Designing a minibinder against a DUF4911 protein

The target is a DUF4911 domain-containing protein from Sandaracinus amylolyticus. Its sequence is: MSDTTDGASHVPLGEGLVVRRLRMQPSDIVRLRGILAGYDGLASAHGDRTGVVVLVTTTDREAELDEWLEDVAREIALEVIAE

The starting binder is a helical miniprotein of 69 residues: PSFEDFLTEEDLRDYEEYMSPDFDGLLRRIFRDIMKEKGLSLEEKREKFRRRFQALIRVLKSEGLYPIQ

Predicted structure:
């Protein structure tokens, strides 16, 4: 695990972006995106069929995104993946 | 003007690969926020938007994510 010395994974985000990674049931991804659609411009969600979802937003909306996730976690079983 | 007007043909190919209602919504907000900034010329706003767009694309590619068709 050559993690922090090569922390280059966050350097491309020097353009003011924030990323959150989630794990959830793949069937819930549609529901998550449906809820997100009610928050125009909050974030973009991209997922795979294994249930990993990546949310991206700008730094000025980081707190709003985290509050949104806390609310969603009450309705959808999900885990925020630690980096 | 719309955010597509700020993108090159190469950028638009990447956009078409990842476009979705939520991705479009995020891009529209970023565009509106940049257009509201004071002290930037239109060309500077275009370059700032393109940098943000390209950073978004790099994140999506680096995470190995594919758009769901």
């Amino acid at each position: 695990m050559s993690d922090t010395t090569d922390g280059a994974s966050h350097v491309p985000l020097g353009e003011g972006l924030v990323v959150r990674r989630l794990r959830m049931q793949p069937s819930d991804i549609v529901r998550l995106r449906g809820i997100l659609a009610g928050y125009d411009g909050l974030a973009s969600a991209h997922g795979d069929r294994t249930g990993v979802v990546v949310l991206v937003t700008t730094t000025d909306r980081e707190a709003e995104l985290d509050e949104w996730l806390e609310d969603v976690a009450r309705e959808i079983a999900l885990e925020v993946i630690a980096e | 003007p719309s955010f597509e007007d700020f993108l090159t043909e190469e950028d638009l190919r990447d956009y078409e690969e990842y476009m979705s209602p939520d991705f479009d919504g995020l891009l529209r907000r970023i565009f509106r926020d940049i257009m509201k900034e004071k002290g930037l010329s239109l060309e500077e706003k275009r370059e700032k938007f393109r940098r943000r767009f390209q950073a978004l694309i790099r994140v999506l590619k680096s995470e190995g994510l594919y758009p769901i068709q």

The site on the target spans strands bearing the hydrophobic Leu17, Val19, Val54 and Val56, along with the stretch from Ser44 to Gly47. It also takes in helical Arg33 and Leu36, and a polar patch formed by Gly41, Thr57, Thr58, Asp60 and Arg61. Every structure and binding outcome here is computed rather than measured. Each variant is made from, and compared with, the best design so far, called the incumbent.

Would ordering R32F give a better binder than the starting design? No, it is predicted to give an equivalent one. Binder Arg32 only grazes target Asp40, and phenylalanine finds no lasting contact, so there seems little to gain or lose here. The starting design remains the incumbent.

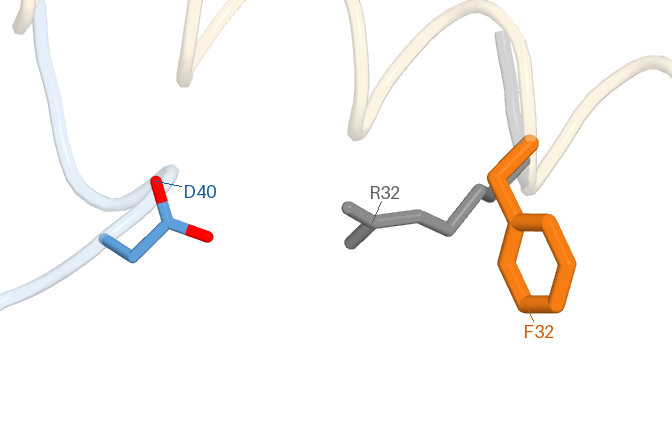
R32F near target Asp40, with the old side chain in gray, the new one in orange and the target in blue. These views use one predicted model apiece and draw its polar contacts as dashes; some don't hold up in repeat predictions, and the text doesn't count them.

What does D22Y do to binding? It greatly weakens predicted binding. Binder Asp22 forms a salt bridge with target Arg33 and hydrogen bonds with Ser44 and the Ala45 backbone. Tyrosine gives these up to lie against target Arg33, Leu36 and Ala37, bonding to the Arg33 backbone instead. The ring is probably too large to sit where aspartate meets the strand.

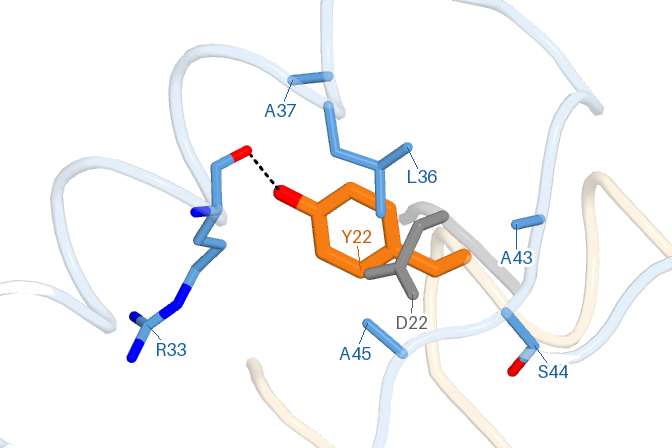
D22Y with target Arg33, Leu36, Ala37, Ser44 and Ala45.

Does S20W+I30S+D33R do anything to binding at all? Yes, it is predicted to weaken it severely. In the incumbent, binder Ser20 hydrogen bonds to target Arg33, binder Ile30 rests on target Thr58, and binder Asp33 sits near the like-charged target Asp60. The variant cannot be placed reliably, so contacts cannot show which replacement does the harm.

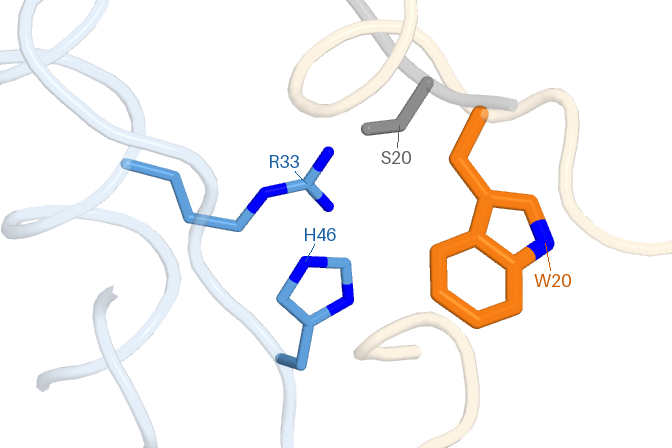
S20W with target Arg33 and His46.

Is D22E+R29M+L60I likely to strengthen binding? No, it probably weakens it, according to the prediction. The longer Glu22 keeps the binder's salt bridge to target Arg33 but loses the hydrogen bonds to Ser44 and Ala45. Binder Met29 still lies against target Gly41 and Arg61, but lacks arginine's hydrogen bonds to Gly41, Thr57 and Thr58 and its salt bridge to Asp60. Binder Ile60 touches target His46 as leucine does. The lost polar bonds seem the likeliest cause.

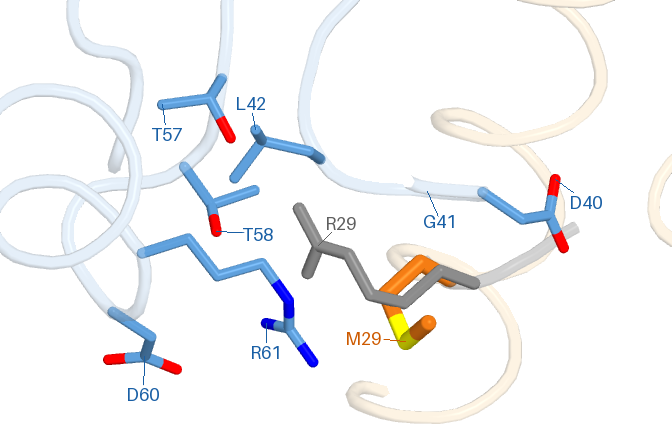
R29M with target Gly41, Thr57, Thr58, Asp60 and Arg61.

What does D22F+L56N+L60Y do to the strength of the complex? It weakens the modelled complex greatly. Phenylalanine cannot make the side-chain hydrogen bonds of binder Asp22, asparagine puts a polar group where binder Leu56 meets target Leu17 and Val56, and tyrosine adds bulk beside target His46. Any of these could matter, and no dependable pose emerges to separate them.

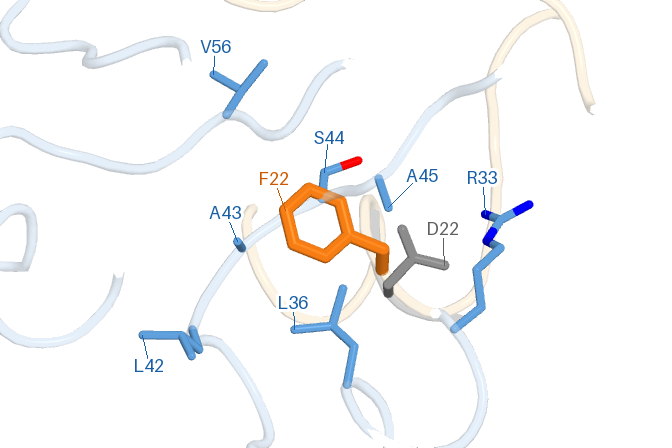
D22F, laid onto the incumbent's pose, with target Arg33, Leu36, Ser44 and Ala45.

Is F23Q+L26G+R29S expected to be affinity-enhancing or affinity-reducing? It is expected to be strongly reducing. Binder Phe23, Leu26 and Arg29 line one face of the second helix, meeting target Ser44, Ala43 and the polar patch respectively. The variant has no trustworthy placement. Trimming that face plausibly removes much of its grip, and glycine may also loosen the helix.

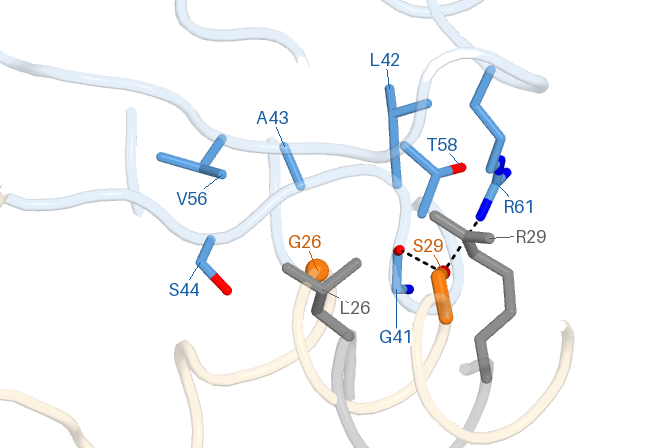
R29S and L26G with target Gly41, Ala43, Ser44, Thr58 and Arg61.

Would ordering L26Q+R29D+R51Y+I68E give a better binder than the incumbent? No, the prediction is a far worse one. Binder Arg51 and Ile68 only brush the target at this stage, so suspicion falls on the loss of hydrophobic Leu26 and on the charge reversal at binder position 29, next to target Asp60. Without a reliable pose, that remains an inference.

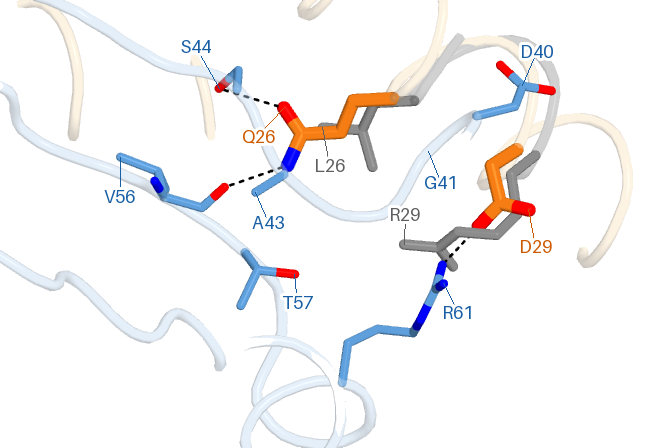
R29D and L26Q with target Gly41, Ala43, Ser44, Thr57 and Arg61.

What does L26Y+R29E+I30L+R52Y do to binding? It sharply weakens computed binding. Again an acid replaces binder Arg29, and it cannot donate the same hydrogen bonds. The other replacements alter side chains that meet target Ala43, Thr58 and Glu15. The arrangement of this complex is too uncertain to single out any of them.

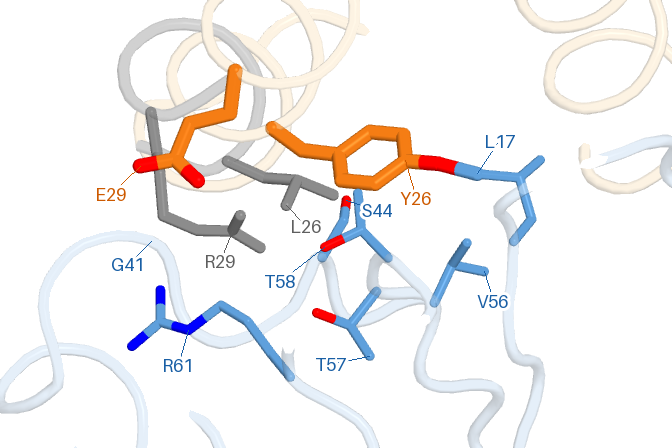
L26Y and R29E with target Gly41, Ser44, Val56, Thr58 and Arg61.

Does Y18K+F23V+R32N+R52I do anything to binding at all? Yes, it weakens it in the prediction. Binder Val23 hardly reaches target Ser44, on which phenylalanine rests, and binder positions 18 and 32 lose their faint contacts. Binder Ile52 touches target Leu13 and Glu15 but drops arginine's hydrogen bond to the Glu15 backbone, while binder Leu56 leaves target Leu17. New contacts, including a salt bridge from binder Asp33 to target Arg61, apparently fail to compensate.

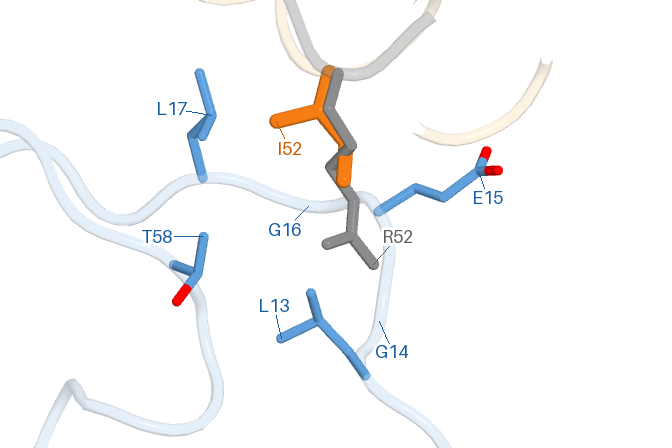
R52I with target Leu13, Glu15 and Leu17.

Is R29K+D33E+R51N likely to strengthen binding? No, much weaker binding is predicted. Binder Lys29 stays near the like-charged target Arg61 but loses arginine's bonds to Gly41, Thr57, Thr58 and Asp60. Binder Glu33 remains an acid near target Asp60, and binder Asn51 gives up only a marginal contact. Although the lysine is not tested alone, this suggests that position 29 needs arginine's broad, hydrogen-bonding guanidinium group as well as its charge.

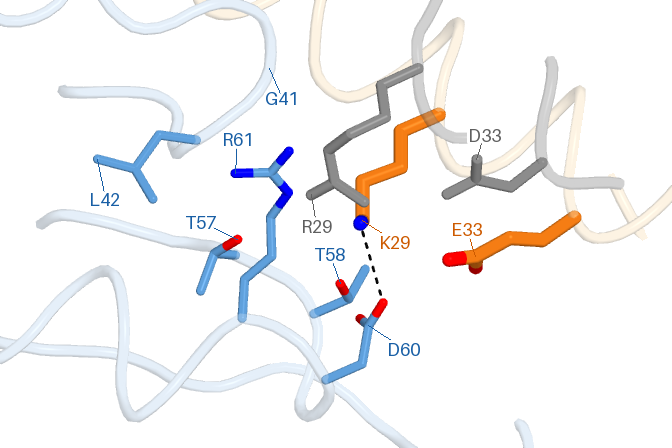
R29K and D33E with target Gly41, Thr57, Thr58, Asp60 and Arg61.

What does R52M do to the strength of the complex? It strengthens the modelled complex, and this variant becomes the incumbent. Binder Arg52 lies against target Glu15 and bonds to its backbone, whereas methionine settles on target Leu17. Binder Leu26 also gains contact with target Val56. A flexible nonpolar chain covering a leucine is plausibly worth more than a hydrogen bond that competes with water.

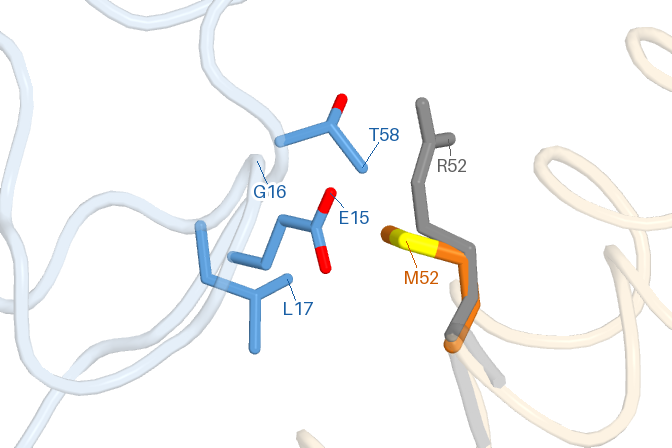
R52M with target Glu15, Gly16, Leu17 and Thr58.

Is D22T+R32N+L65K+Y66K expected to enhance or reduce affinity? It is expected to enhance it, and all four replacements join Met52 in the new incumbent. Binder Thr22 loses the salt bridge to target Arg33 but still touches Leu36 and Ser44 and bonds to the Ala45 backbone. Binder Lys65 stays on target His46 and Gly47 and adds a salt bridge to Asp48. Binder Lys66 makes a backbone-to-backbone hydrogen bond with target Gly47, which tyrosine only skims, and binder Asn32 has no steady partner. The gain may come from the binder's tail, though no replacement is isolated.

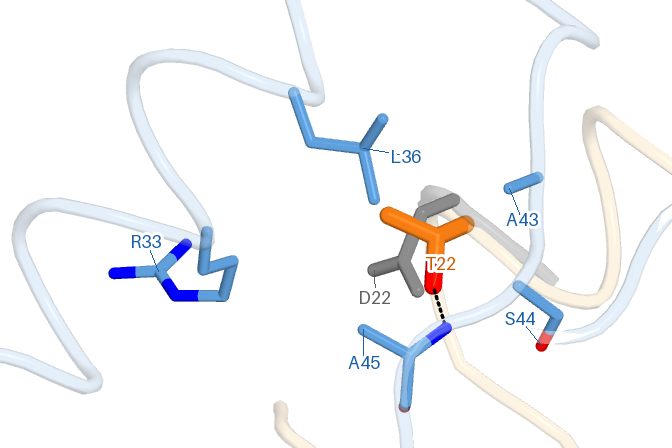
D22T with target Arg33, Leu36, Ser44 and Ala45.

Would ordering T22D+V59F+K65L give a better binder than the incumbent? Yes, a better one is predicted, and it takes over. Two replacements restore starting residues: binder Asp22 keeps threonine's contacts, and binder Leu65 gives up the salt bridge to target Asp48 while regaining Val54. Where binder Val59 scarcely reaches the target, Phe59 spreads across target Leu13, Val19, Arg21 and Val54. Filling this largely hydrophobic surface is an appealing explanation, but the reversions may contribute.

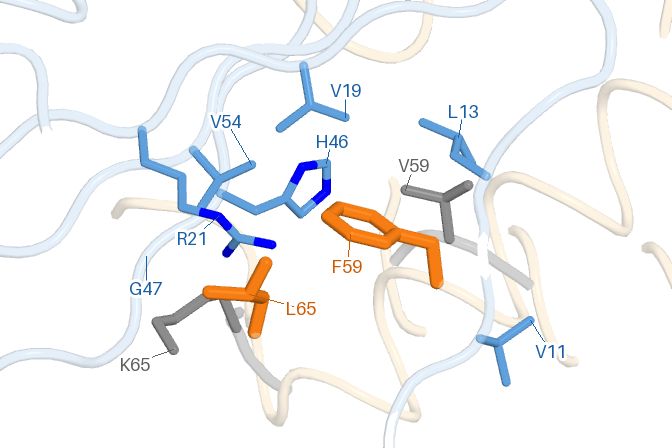
K65L and V59F with target Leu13, Val19, Arg21, His46, Gly47 and Val54.

What does L65I+K66Y+P67T do to binding? It weakens predicted binding. Binder Ile65 keeps leucine's partners, but Tyr66 loses the backbone bond to target Gly47, and binder Thr67 only brushes target His46, where proline sits firmly. Binder Ile68 also comes away from target Arg33 and Ala45. The tail seems to fit less closely as a whole.

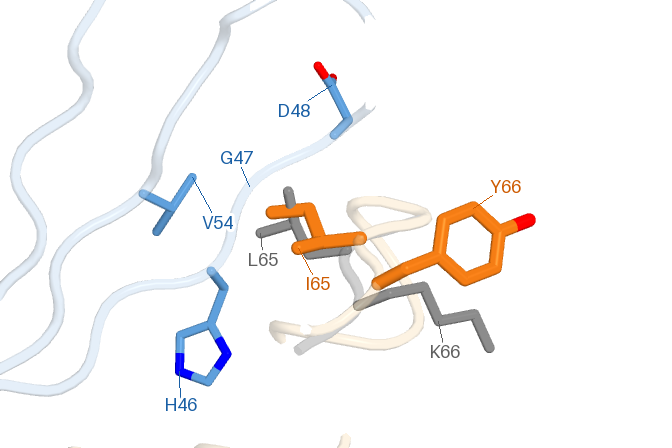
L65I and K66Y with target His46, Gly47, Asp48 and Val54.

Does R29Y do anything to binding at all? Yes, it is computed to weaken it. Tyrosine lies against target Thr58 and Arg61 and hydrogen bonds to Asp60, but arginine's bonds to the target's Gly41 backbone, Thr57 and Thr58 disappear. As a lone replacement, this directly supports arginine here, probably because a hydroxyl cannot reproduce that network.

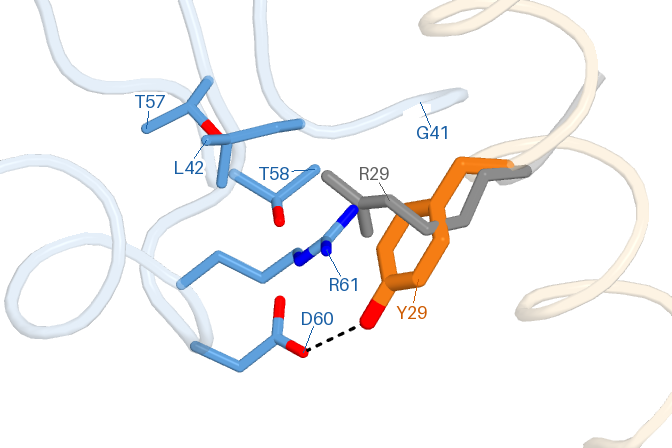
R29Y with target Gly41, Thr57, Thr58, Asp60 and Arg61.

Is D22I+L26A+D33G+L60E likely to strengthen binding? No, it is predicted to weaken it drastically. The binder loses a polar group beside target Ala45, shortens a side chain resting on target Ser44, takes a glycine into a helix and puts a charge where leucine meets target His46. No credible pose results, so the blame cannot be divided.

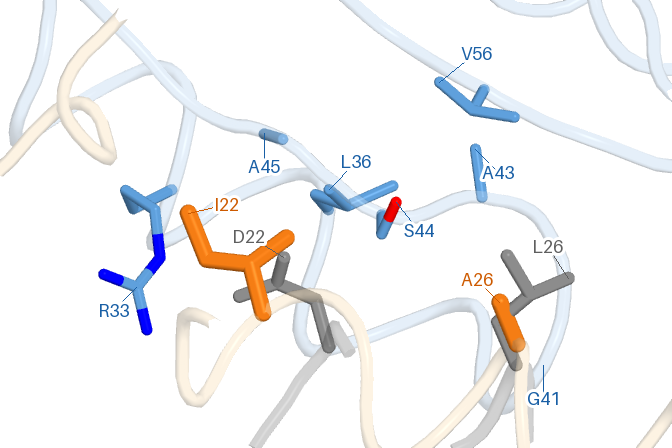
D22I and L26A, laid onto the incumbent's pose, with target Leu36, Ala43, Ser44 and Ala45.

What does F23Y+G25D+L65E do to the strength of the complex? It leaves the predicted complex far weaker. Binder Glu65 loses leucine's hold on target His46, Gly47 and Val54. Binder Tyr23 keeps phenylalanine's partners and adds target Val56, while binder Asp25 hardly meets the target. The whole pose shifts, with binder Asp22 leaving target Leu36 and Ser44. The new acids may be unwelcome near target Asp40 and Asp48.

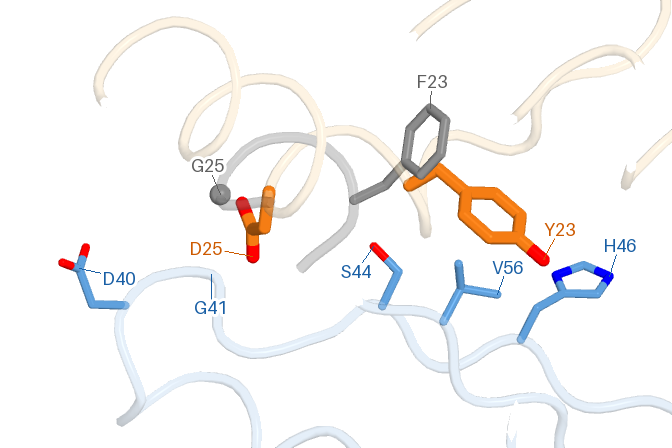
F23Y and G25D with target Asp40, Gly41, Ser44, His46 and Val56.

Is Y18K+L60V+K66A expected to be affinity-enhancing or affinity-reducing? It is expected to be reducing. Binder Lys18 loses the hydrogen bond that Tyr18 makes with target His46, and the binder's shorter Val60 and unchanged Pro67 no longer sit firmly on that histidine. Binder Ala66 preserves the backbone bond to target Gly47, so that bond does not require lysine. Thinner contact around target His46 is the likely cost.

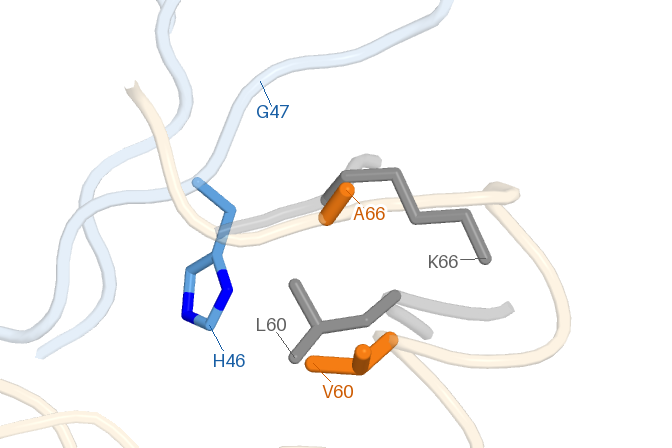
K66A and L60V with target His46 and Gly47.

Would ordering M52A+L60F+E63R give a better binder than the incumbent? No, a worse one is predicted. Binder Ala52 touches target Leu13 in place of Leu17, and reversing the charge of binder Glu63 removes its salt bridge to target Arg21. Binder Phe60 still meets target His46. Either loss could account for the result.

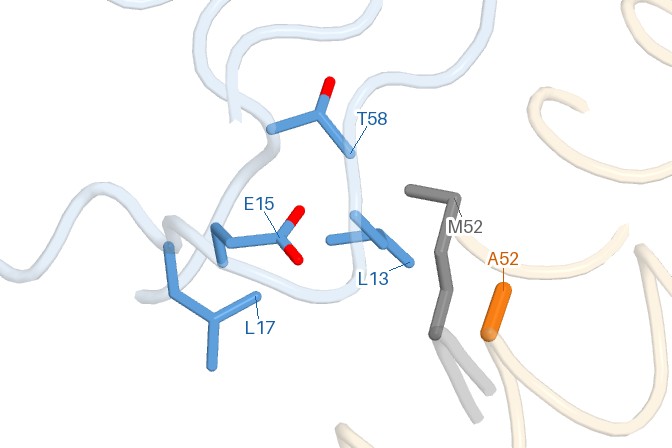
M52A with target Leu13, Glu15, Leu17 and Thr58.

The best design overall is the incumbent produced by T22D+V59F+K65L. It differs from the start by R32N+R52M+V59F+Y66K and is predicted to bind far better, with a confidently modelled interface. Its sequence is: PSFEDFLTEEDLRDYEEYMSPDFDGLLRRIFNDIMKEKGLSLEEKREKFRRMFQALIRFLKSEGLKPIQ

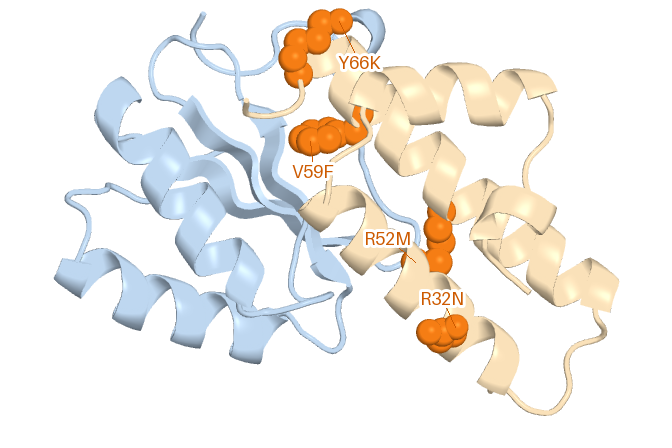
The final complex, with the target in pale blue, the binder in pale orange and the side chains that differ from the start as orange spheres.

On the binder's second helix, the predictions favor arginine at position 29, bonding to target Gly41, Thr57 and Thr58, and a small polar residue at position 22, aspartate or threonine, bonding to the target's Ala45 backbone. Lone replacements support the importance of both positions. Binder Phe23, Leu26 and Ile30 supply nonpolar contact along the same face, though their evidence comes only from combined changes. Binder position 32 appears tolerant.

On the third helix, the predictions favor hydrophobic side chains that reach the target's strands: methionine at 52 for target Leu17 and, less directly shown, leucine at 56 for target Val56, phenylalanine at 59 for the surface around target Val19, and leucine at 60 for target His46. They also favor keeping binder Glu63 opposite target Arg21, binder Tyr18 beside target His46, and a close-fitting tail in which binder Leu65, Pro67 and Ile68 lie on the target while the backbone at 66 pairs with target Gly47.

The changes they disfavor are bulky residues at binder position 22 and every substitute tried for Arg29, including lysine. With less certainty, they also argue against shrinking the hydrophobic side chains on either helix and against placing acids at binder positions 25, 60 or 65.